# Editing a minibinder against an actinomycete acyltransferase

The target is an acyltransferase from Actinomycetes, possibly a single domain of it.

Target sequence: MVHRAYTAIRDAGAITPASPAGHEFGRLGEGAKIAFPPGAIFGEQWTEIGDHTLIGERVSISCGMWPGAELGPGSILRIGGGCSIGRGTHIVAHQSIDIGNDVFTGPYVYITDQNHVYDDPDVPIGRQWPRNNPVSIGAGSWLGTGAIILPGTRLGRQCVVAAGAVVRGEFPDHSVVAGVPARRVRGYDPEQGWHTPVITLTVERGAS

Starting binder sequence: SDDFDNDPELDAAVEEALENDFEPGISARMLKMMIKIGKRLMKDDPDMTPEEAAYLLLGDGDKEMLAKLLEKLS

Co-folded model of the target and the binder:
């Protein structure tokens, strides 16, 4: 009895493409769902979420622009299809966060491109914007519980970010990234397979 | 290409292991993915233990999920 009433409330409170709240998004794809209760959600019109992506409960999405900003074609946060975003995660997009297809996060992940912006009247607007704080997370990547993805992070495809890692910088496809500050502890090369760029044991043949 | 991503027997075993887990979709998909990645990590690094793989993926904040993951990686 109680479980059926709870399930009905939870399902009615979820944000889907058919929901009135779902229509506020720049895109909320077919089969996408934001679990009830949501966290704080702001700036939906600049957020795109792909097909079949599941957003856990209490996930907060903050997307914003300041007056007069000359940004791209109208999305600041792009989340691909087939993603699973763990409960309590915060995504704070100010300029550009691009999350590829099939990205999975554990609970309480923090992803931000937000940095202190310096206005420089001698530099053309177009030349300053692309190099500020963009974050990209390649398709198929795993972000472990409590990981923090800092401004300027560029993760390739199928990376593994260890739980609790604090990540900044660029990491190629198939990296395993761990620590505070995070370092690449494993890698995959299409010609060499899995290998360890730091001191560790050799693993024959890469991912198969 | 990544043979791990195209392993229907592993996918079926993971789905069967999750059938009695009534966590709505996202928890089931997350456990499935942790099992796949953890098995890949241990396959690629023979010295990695199930405990190390589970801790790397999940940490220690969810003891019930950690126990489930450890059981499946062991």
């Amino acid at each position: 009895m109680v479980h059926r009433a709870y399930t009905a409330i939870r399902d009615a409170g979820a944000i889907t493409p058919a929901s009135p709240a779902g229509h506020e998004f720049g895109r909320l794809g077919e089969g996408a769902k934001i679990a009830f209760p949501p966290g704080a959600i702001f700036g939906e019109q600049w957020t795109e979420i792909g097909d079949h992506t599941l957003i856990g409960e209490r996930v907060s999405i903050s997307c914003g622009m300041w007056p007069g900003a000359e940004l791209g074609p109208g999305s600041i946060l792009r989340i691909g299809g087939g993603c699973s975003i763990g409960r309590g995660t915060h995504i704070v997009a100010h300029q550009s966060i691009d999350i590829g297809n099939d990205v999975f996060t554990g609970p309480y992940v923090y992803i931000t491109d937000q940095n202190h912006v310096y206005d420089d009247p001698d530099v053309p607007i177009g030349r300053q914007w692309p190099r500020n704080n963009p974050v990209s997370i390649g398709a198929g990547s795993w972000l472990g519980t409590g990981a923090i993805i800092l401004p300027g992070t560029r993760l390739g495809r199928q990376c593994v970010v260890a739980a609790g890692a604090v990540v900044r910088g660029e990491f190629p496809d198939h990296s395993v990234v761990a620590g505070v500050p995070a370092r690449r502890v494993r890698g995959y090369d299409p010609e060499q397979g899995w290998h360890t760029p730091v001191i560790t044991l050799t693993v024959e043949r890469g991912a198969s | 290409s990544d043979d791990f991503d195209n392993d229907p027997e592993l996918d079926a075993a993971v789905e069967e292991a999750l059938e009695n887990d009534f966590e709505p979709g996202i928890s089931a998909r997350m456990l499935k993915m942790m099992i796949k990645i953890g098995k890949r990590l241990m396959k690629d690094d023979p010295d990695m233990t199930p405990e190390e793989a589970a801790y790397l993926l999940l940490g220690d904040g969810d003891k019930e999920m950690l126990a489930k993951l450890l059981e499946k990686l062991s």

All structures and outcomes here are computed predictions, and none comes from an experiment.

Round 1. The binder receives D2N, M30Y and R40H. Its Met30, in helix 2, rests on target Gly106, Arg40 grazes target Gln158 and Val160, and Asp2 has no lasting contact. The variant scores below the start, which remains the working design. No reliable binding pose emerges. Tyrosine may be too bulky against the target backbone, though the edits are not separated.

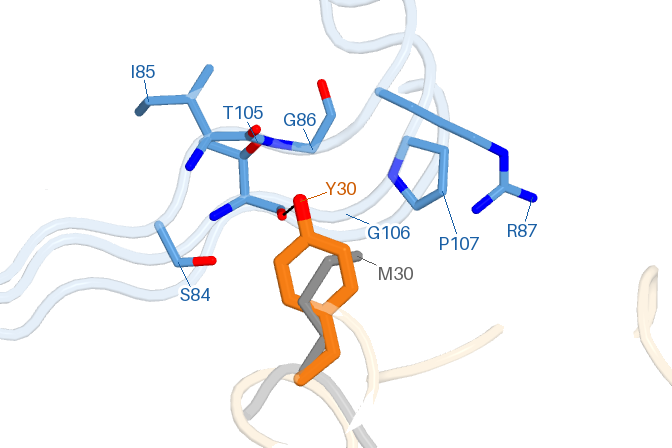
M30Y near target Gly106, with the old side chain gray, the new one orange and target residues blue. In every panel, a dashed line is a polar contact in that particular model; the text counts only contacts that most of the models share.

Round 2. The edits are I26V, D47F and L57Q. Binder Ile26 lies against target Leu54, Ile55, Ser84 and Ile85, Leu57 meets target Trp142 through packing and a backbone hydrogen bond, and Asp47 has no steady partner. The set is expected to hurt and is dropped. Its placement is uncertain, plausibly because one hydrophobic contact shrinks while another turns polar.

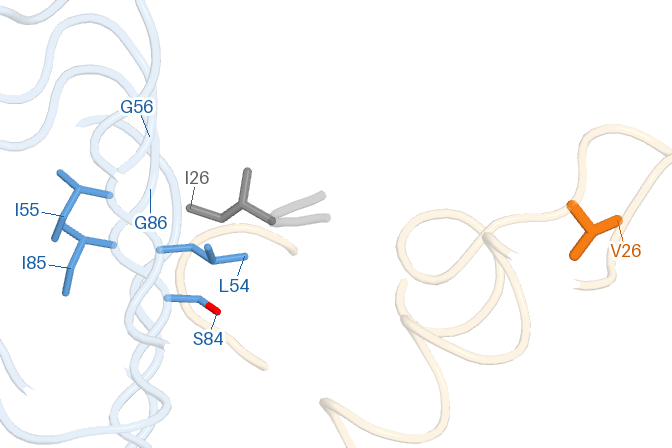
I26V laid onto the earlier pose, beside target Leu54, Ile55, Ser84 and Ile85.

Round 3. D44L replaces a helix 2 aspartate that hydrogen-bonds to and leans on target Trp194. It scores level with the working design and is not kept. The pose shifts, and Leu44 still touches Trp194 without the hydrogen bond, suggesting that bond is dispensable.

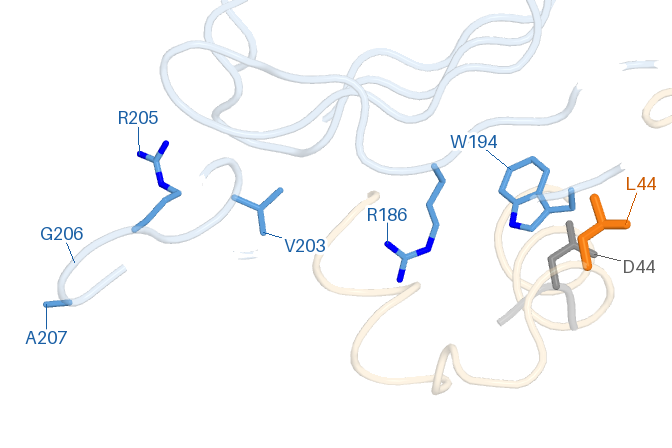
D44L beside target Arg186 and Trp194.

Round 4. M33K changes a helix 2 methionine lying across target Phe104 and Trp142. The edit is expected to help and is carried forward. Lysine keeps both contacts. Its hydrocarbon stem probably substitutes for methionine against the rings, while its positive tip may suit nearby target Asp102, although no salt bridge appears.

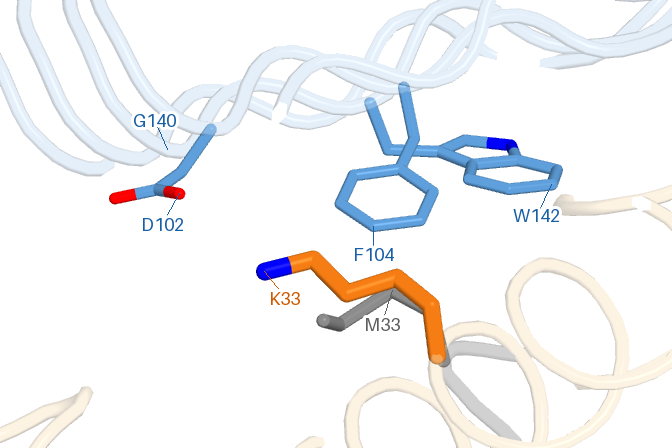
M33K among target Asp102, Phe104, Gly140 and Trp142.

Round 5. Next come M34W, M48D and G59W. Binder Met34 sits on target Trp142, loop residue Met48 on target Arg186, and Gly59 just reaches target Ala163. This variant scores far below the working design and is discarded. It cannot be placed with confidence, perhaps because the added tryptophans crowd the interface.

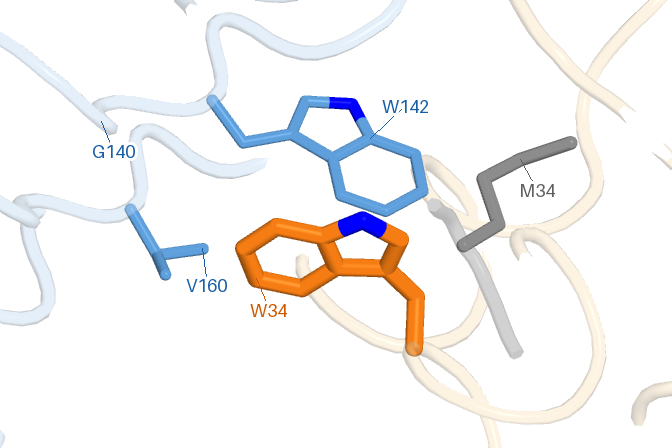
M34W near target Gly140, Trp142 and Val160.

Round 6. D45N neutralizes a loop aspartate that forms a salt bridge with target Arg186. Scoring above the working design, it is kept. Asn45 hydrogen-bonds to Arg186 and lies against it, while binder Phe22 gains contact with target His3 and a backbone hydrogen bond to target Arg10. The charge seems unnecessary, and the benefit may partly reflect those distant contacts.

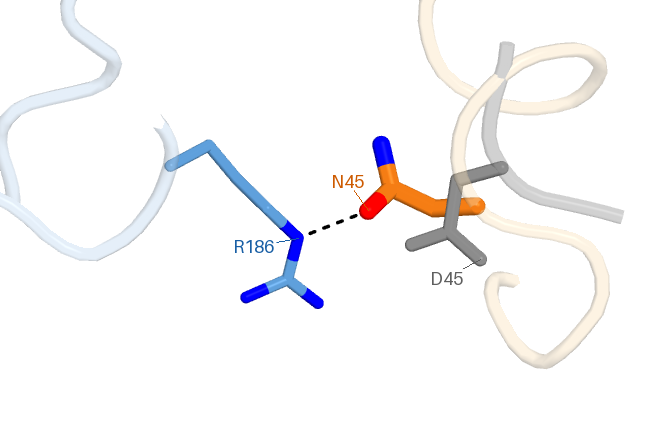
D45N beside target Arg186.

Round 7. S27K, M48L and K72R enter together. Binder Met48 now only brushes target Arg186, and Ser27 and Lys72 make no persistent contact. The combination is expected to help, and all three edits stay. Leu48 settles against target Tyr188 and Trp194. Binder Lys33 gains a hydrogen bond to the target Gly140 backbone and Ile37 reaches target Val160, while Met30 loses packing and Asp62 loses a salt bridge. Leucine against aromatic rings is a plausible cause, but it is not tested alone.

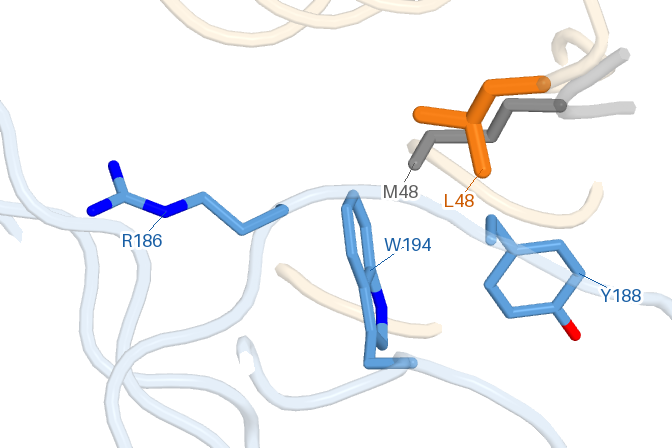
M48L with target Arg186, Tyr188 and Trp194.

Round 8. The edits are D21P, R29L and I37V. Binder Asp21 pairs with target Arg10, and Ile37 touches target Trp142 and Val160. Binder Arg29 hydrogen-bonds to the target backbone at His52 and Cys83 while lying over Leu54 and Phe104. The result scores far below the working design and is dropped. Pro21 meets target Lys33 and Leu54, Leu29 retains only Phe104, and Val37 scarcely reaches Val160. Lost polar bonds and thinner packing probably both contribute.

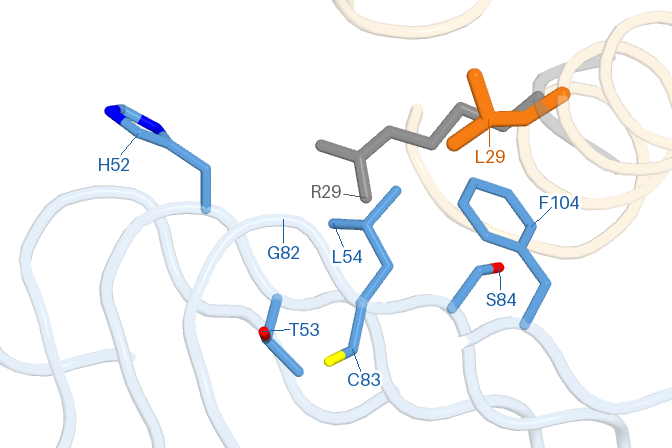
R29L near target His52, Leu54, Cys83 and Phe104.

Round 9. A13M enlarges a helix 1 residue with no stable target contact. The score is essentially unchanged, so alanine stays. Methionine finds no partner either, which likely explains the indifference.

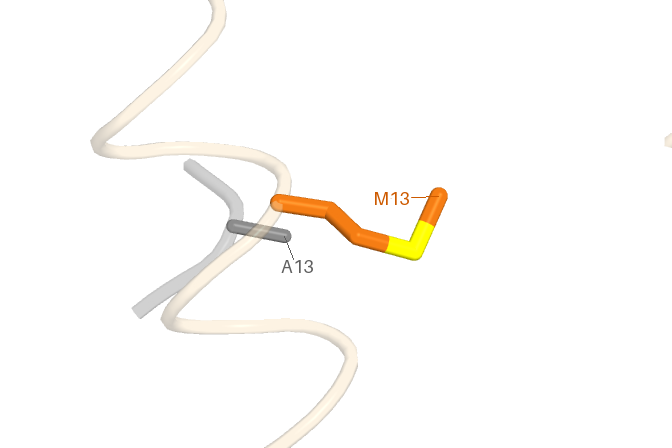
A13M, with no target residue close enough to draw.

Round 10. R29L, M34W and I37F all alter helix 2. Binder Arg29 holds the same target backbone and hydrophobic patch as before, Met34 and Ile37 share target Trp142, and Ile37 also touches target Val160. They are expected to hurt badly and are not adopted. No dependable pose results. Two larger rings may not fit around Trp142, and leucine cannot supply arginine's hydrogen bonds.

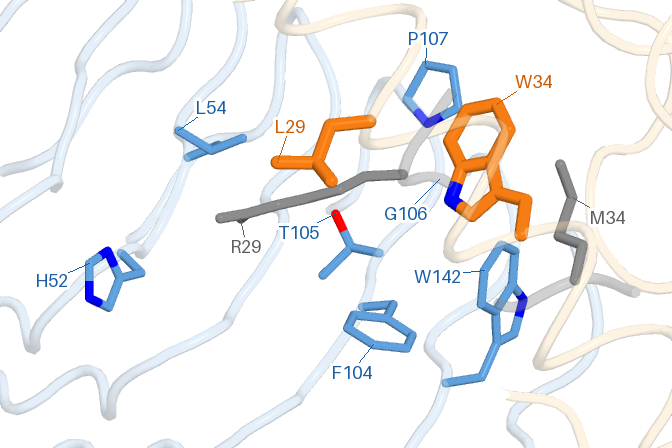
R29L and M34W with target His52, Leu54, Phe104 and Trp142.

Round 11. This round combines K33L, N45H and E52V. Binder Lys33 contacts target Phe104, Trp142 and the Gly140 backbone, Asn45 now rests on target Trp194, and Glu52 on target Tyr188. The variant scores far below the working design, which stands. Its binding mode is unresolved. Losing lysine's reach and charge is a possible cause, consistent with round 4.

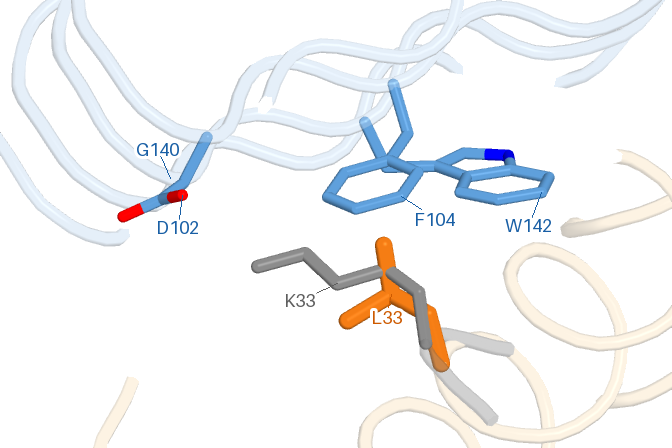
K33L among target Asp102, Phe104, Gly140 and Trp142.

Round 12. The edits are F22L, E52Y and L58F. Binder Phe22 covers target Lys33, Ala35, Leu54 and Ile55, Glu52 touches target Tyr188, and Leu58 makes a backbone hydrogen bond to target Thr145. Expected to hurt, the set is left behind. In a shifted pose, Leu22 meets target His3, Tyr6 and Arg10, Tyr52 skims Tyr188, and Phe58 keeps the bond while adding target Pro107. Leaving the Phe22 patch may outweigh these gains.

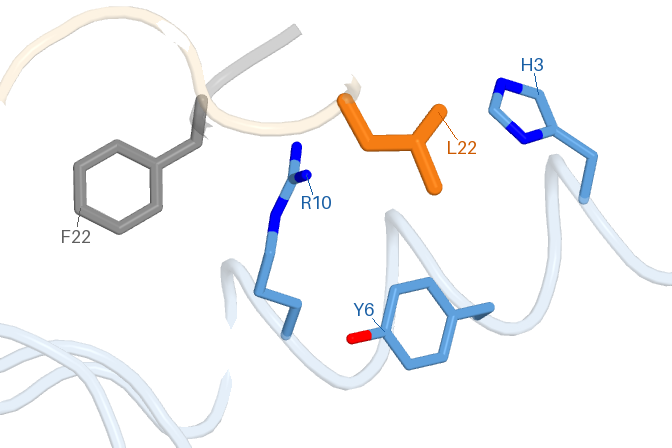
F22L near target His3, Tyr6 and Arg10, with the old binder laid onto the new pose.

Round 13. E23R, K33D and L48M follow. Binder Glu23 sits near the like-charged target Glu57, Lys33 spans target Phe104, Trp142 and Gly140, and Leu48 contacts target Tyr188 and Trp194. Together they score far below the working design and are rejected. No convincing pose is found. Any relief of repulsion at Glu57 may be overwhelmed by putting a short, negative aspartate beside the rings and target Asp102.

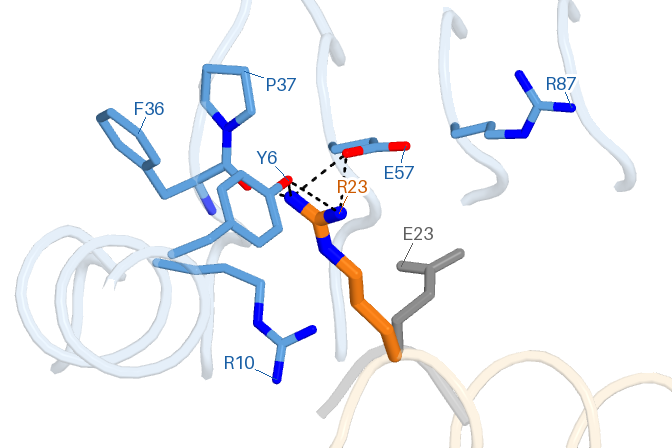
E23R near target Arg10, Glu57 and Arg87.

Round 14. The edits are V14I, I26L and Y55R. Binder Ile26 touches target Leu54 and Ser84, Tyr55 grazes target Ala163, and Val14 has no steady contact. The variant scores above the working design and replaces it. The new residues keep the same partners, but binder Met30 gains target Ser84 and Ile85, and Glu23 hydrogen-bonds to the target Glu57 backbone. Leucine may seat helix 2 better, though no edit can be credited alone.

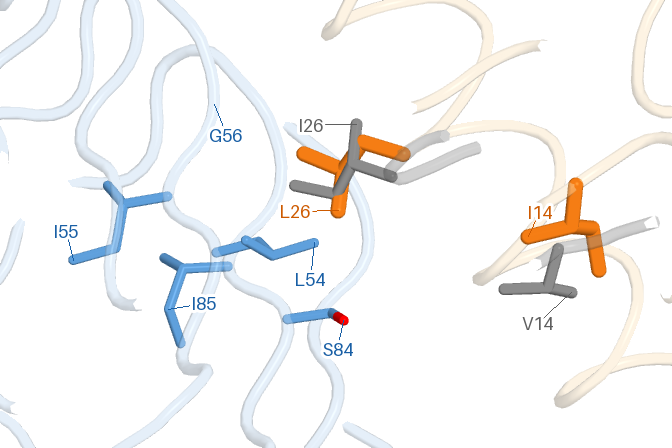
I26L and V14I, with target Leu54, Ile55, Ser84 and Ile85.

Round 15. L58M changes the helix 3 leucine whose backbone bonds to target Thr145. It is expected to hurt, so leucine stays. Met58 loses the bond and only brushes Thr145 and Ala163 of the target. Binder Phe22 trades target Lys33 and Ala35 for His3 and Tyr6, and the salt bridge to target Arg10 passes from Asp21 to Glu23. Flexible methionine may position the backbone less well than leucine or phenylalanine.

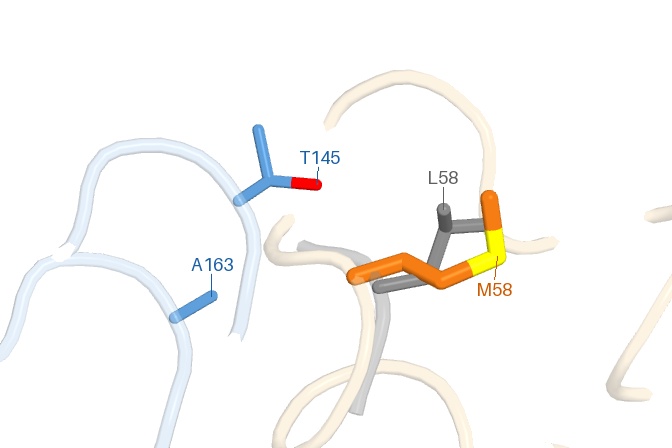
L58M beside target Thr145 and Ala163.

Round 16. G38A, L56I and L58M are combined. Binder Gly38 has no regular partner, Leu56 rests on target Ala162 and bonds backbone to backbone with Ala163, and Leu58 bonds to target Thr145. The set scores below the working design and is dropped. Ile56 preserves both interactions and Ala38 adds none. The losses of round 15 recur, pointing to Met58 as the likely cause.

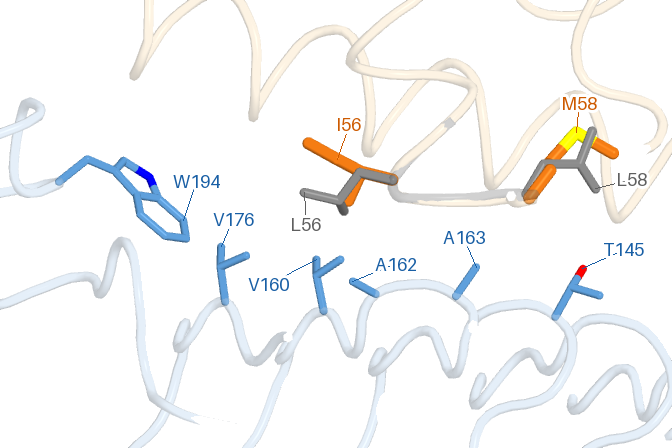
L56I and L58M with target Thr145, Ala162 and Ala163.

Round 17. The edits are E23D, L56E and L57I. Binder Glu23 touches target Glu57 and bonds to its backbone, Leu56 holds target Ala162 and Ala163, and Leu57 engages target Trp142. They are expected to hurt greatly and are discarded. The pose becomes uncertain. Burying glutamate on a nonpolar patch is probably costly, and isoleucine's branching may disturb the neighboring backbone bond.

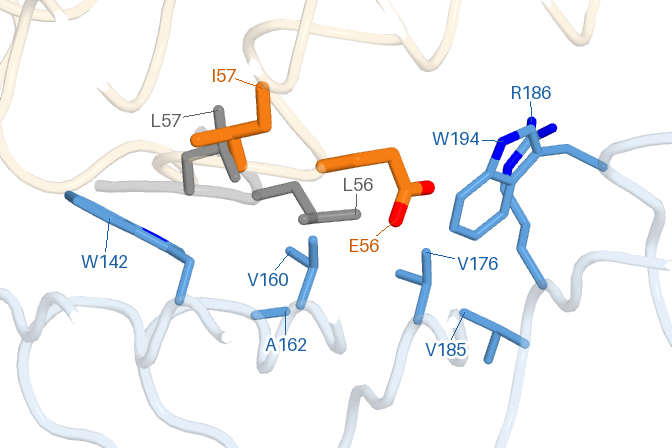
L56E and L57I near target Trp142, Val160, Ala162 and Val176.

Round 18. R40K swaps a helix 2 arginine that has no sustained target contact. It scores about even with the working design and is not kept. Lysine preserves the charge and also finds no partner, so the interface presumably notices little.

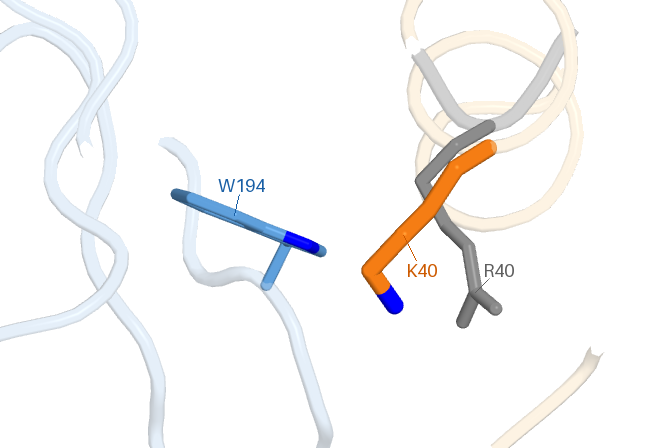
R40K with target Trp194.

The best design overall is that of round 14, which scores far above the start and has a confidently predicted interface. It carries V14I, I26L, S27K, M33K, D45N, M48L, Y55R and K72R.

Final binder sequence: SDDFDNDPELDAAIEEALENDFEPGLKARMLKKMIKIGKRLMKDNPDLTPEEAARLLLGDGDKEMLAKLLERLS

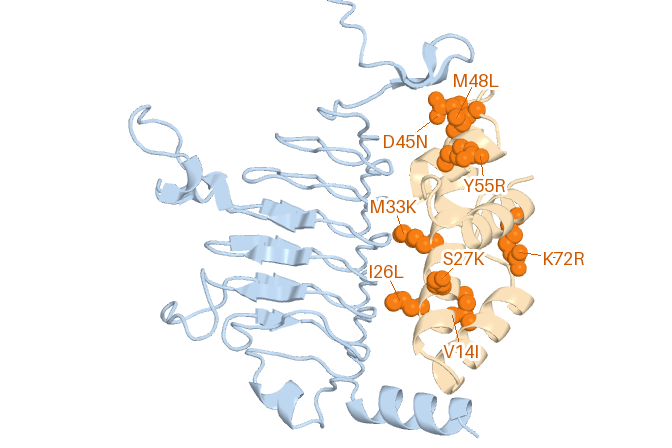
The final complex, with the target pale blue, the binder pale orange and side chains that differ from the start as orange spheres.

The predictions favor a binder whose helix 2 lays nonpolar side chains along the target: Phe22, Leu26 and Met30 over the region around target Leu54 and Ser84, and Met34 and Ile37 against target Trp142. Long, positive side chains suit binder positions 29 and 33, where their stems cover target Phe104 and their tips can reach backbone oxygens. Binder Asp21 adds a salt bridge to target Arg10.

In helix 3, they favor leucines at 56, 57 and 58, with backbone hydrogen bonds to target Ala163, Trp142 and Thr145. Binder Asn45, and possibly Leu48, are also favored, although neither is among the final interface contacts.

The predictions disfavor methionine at 58. Less certainly, since these edits come only in groups, they disfavor large aromatics at 30, 34 and 37, smaller side chains at 22, 26 and 37, loss of the long cation at 29 or 33, and polar or charged residues at 56 and 57.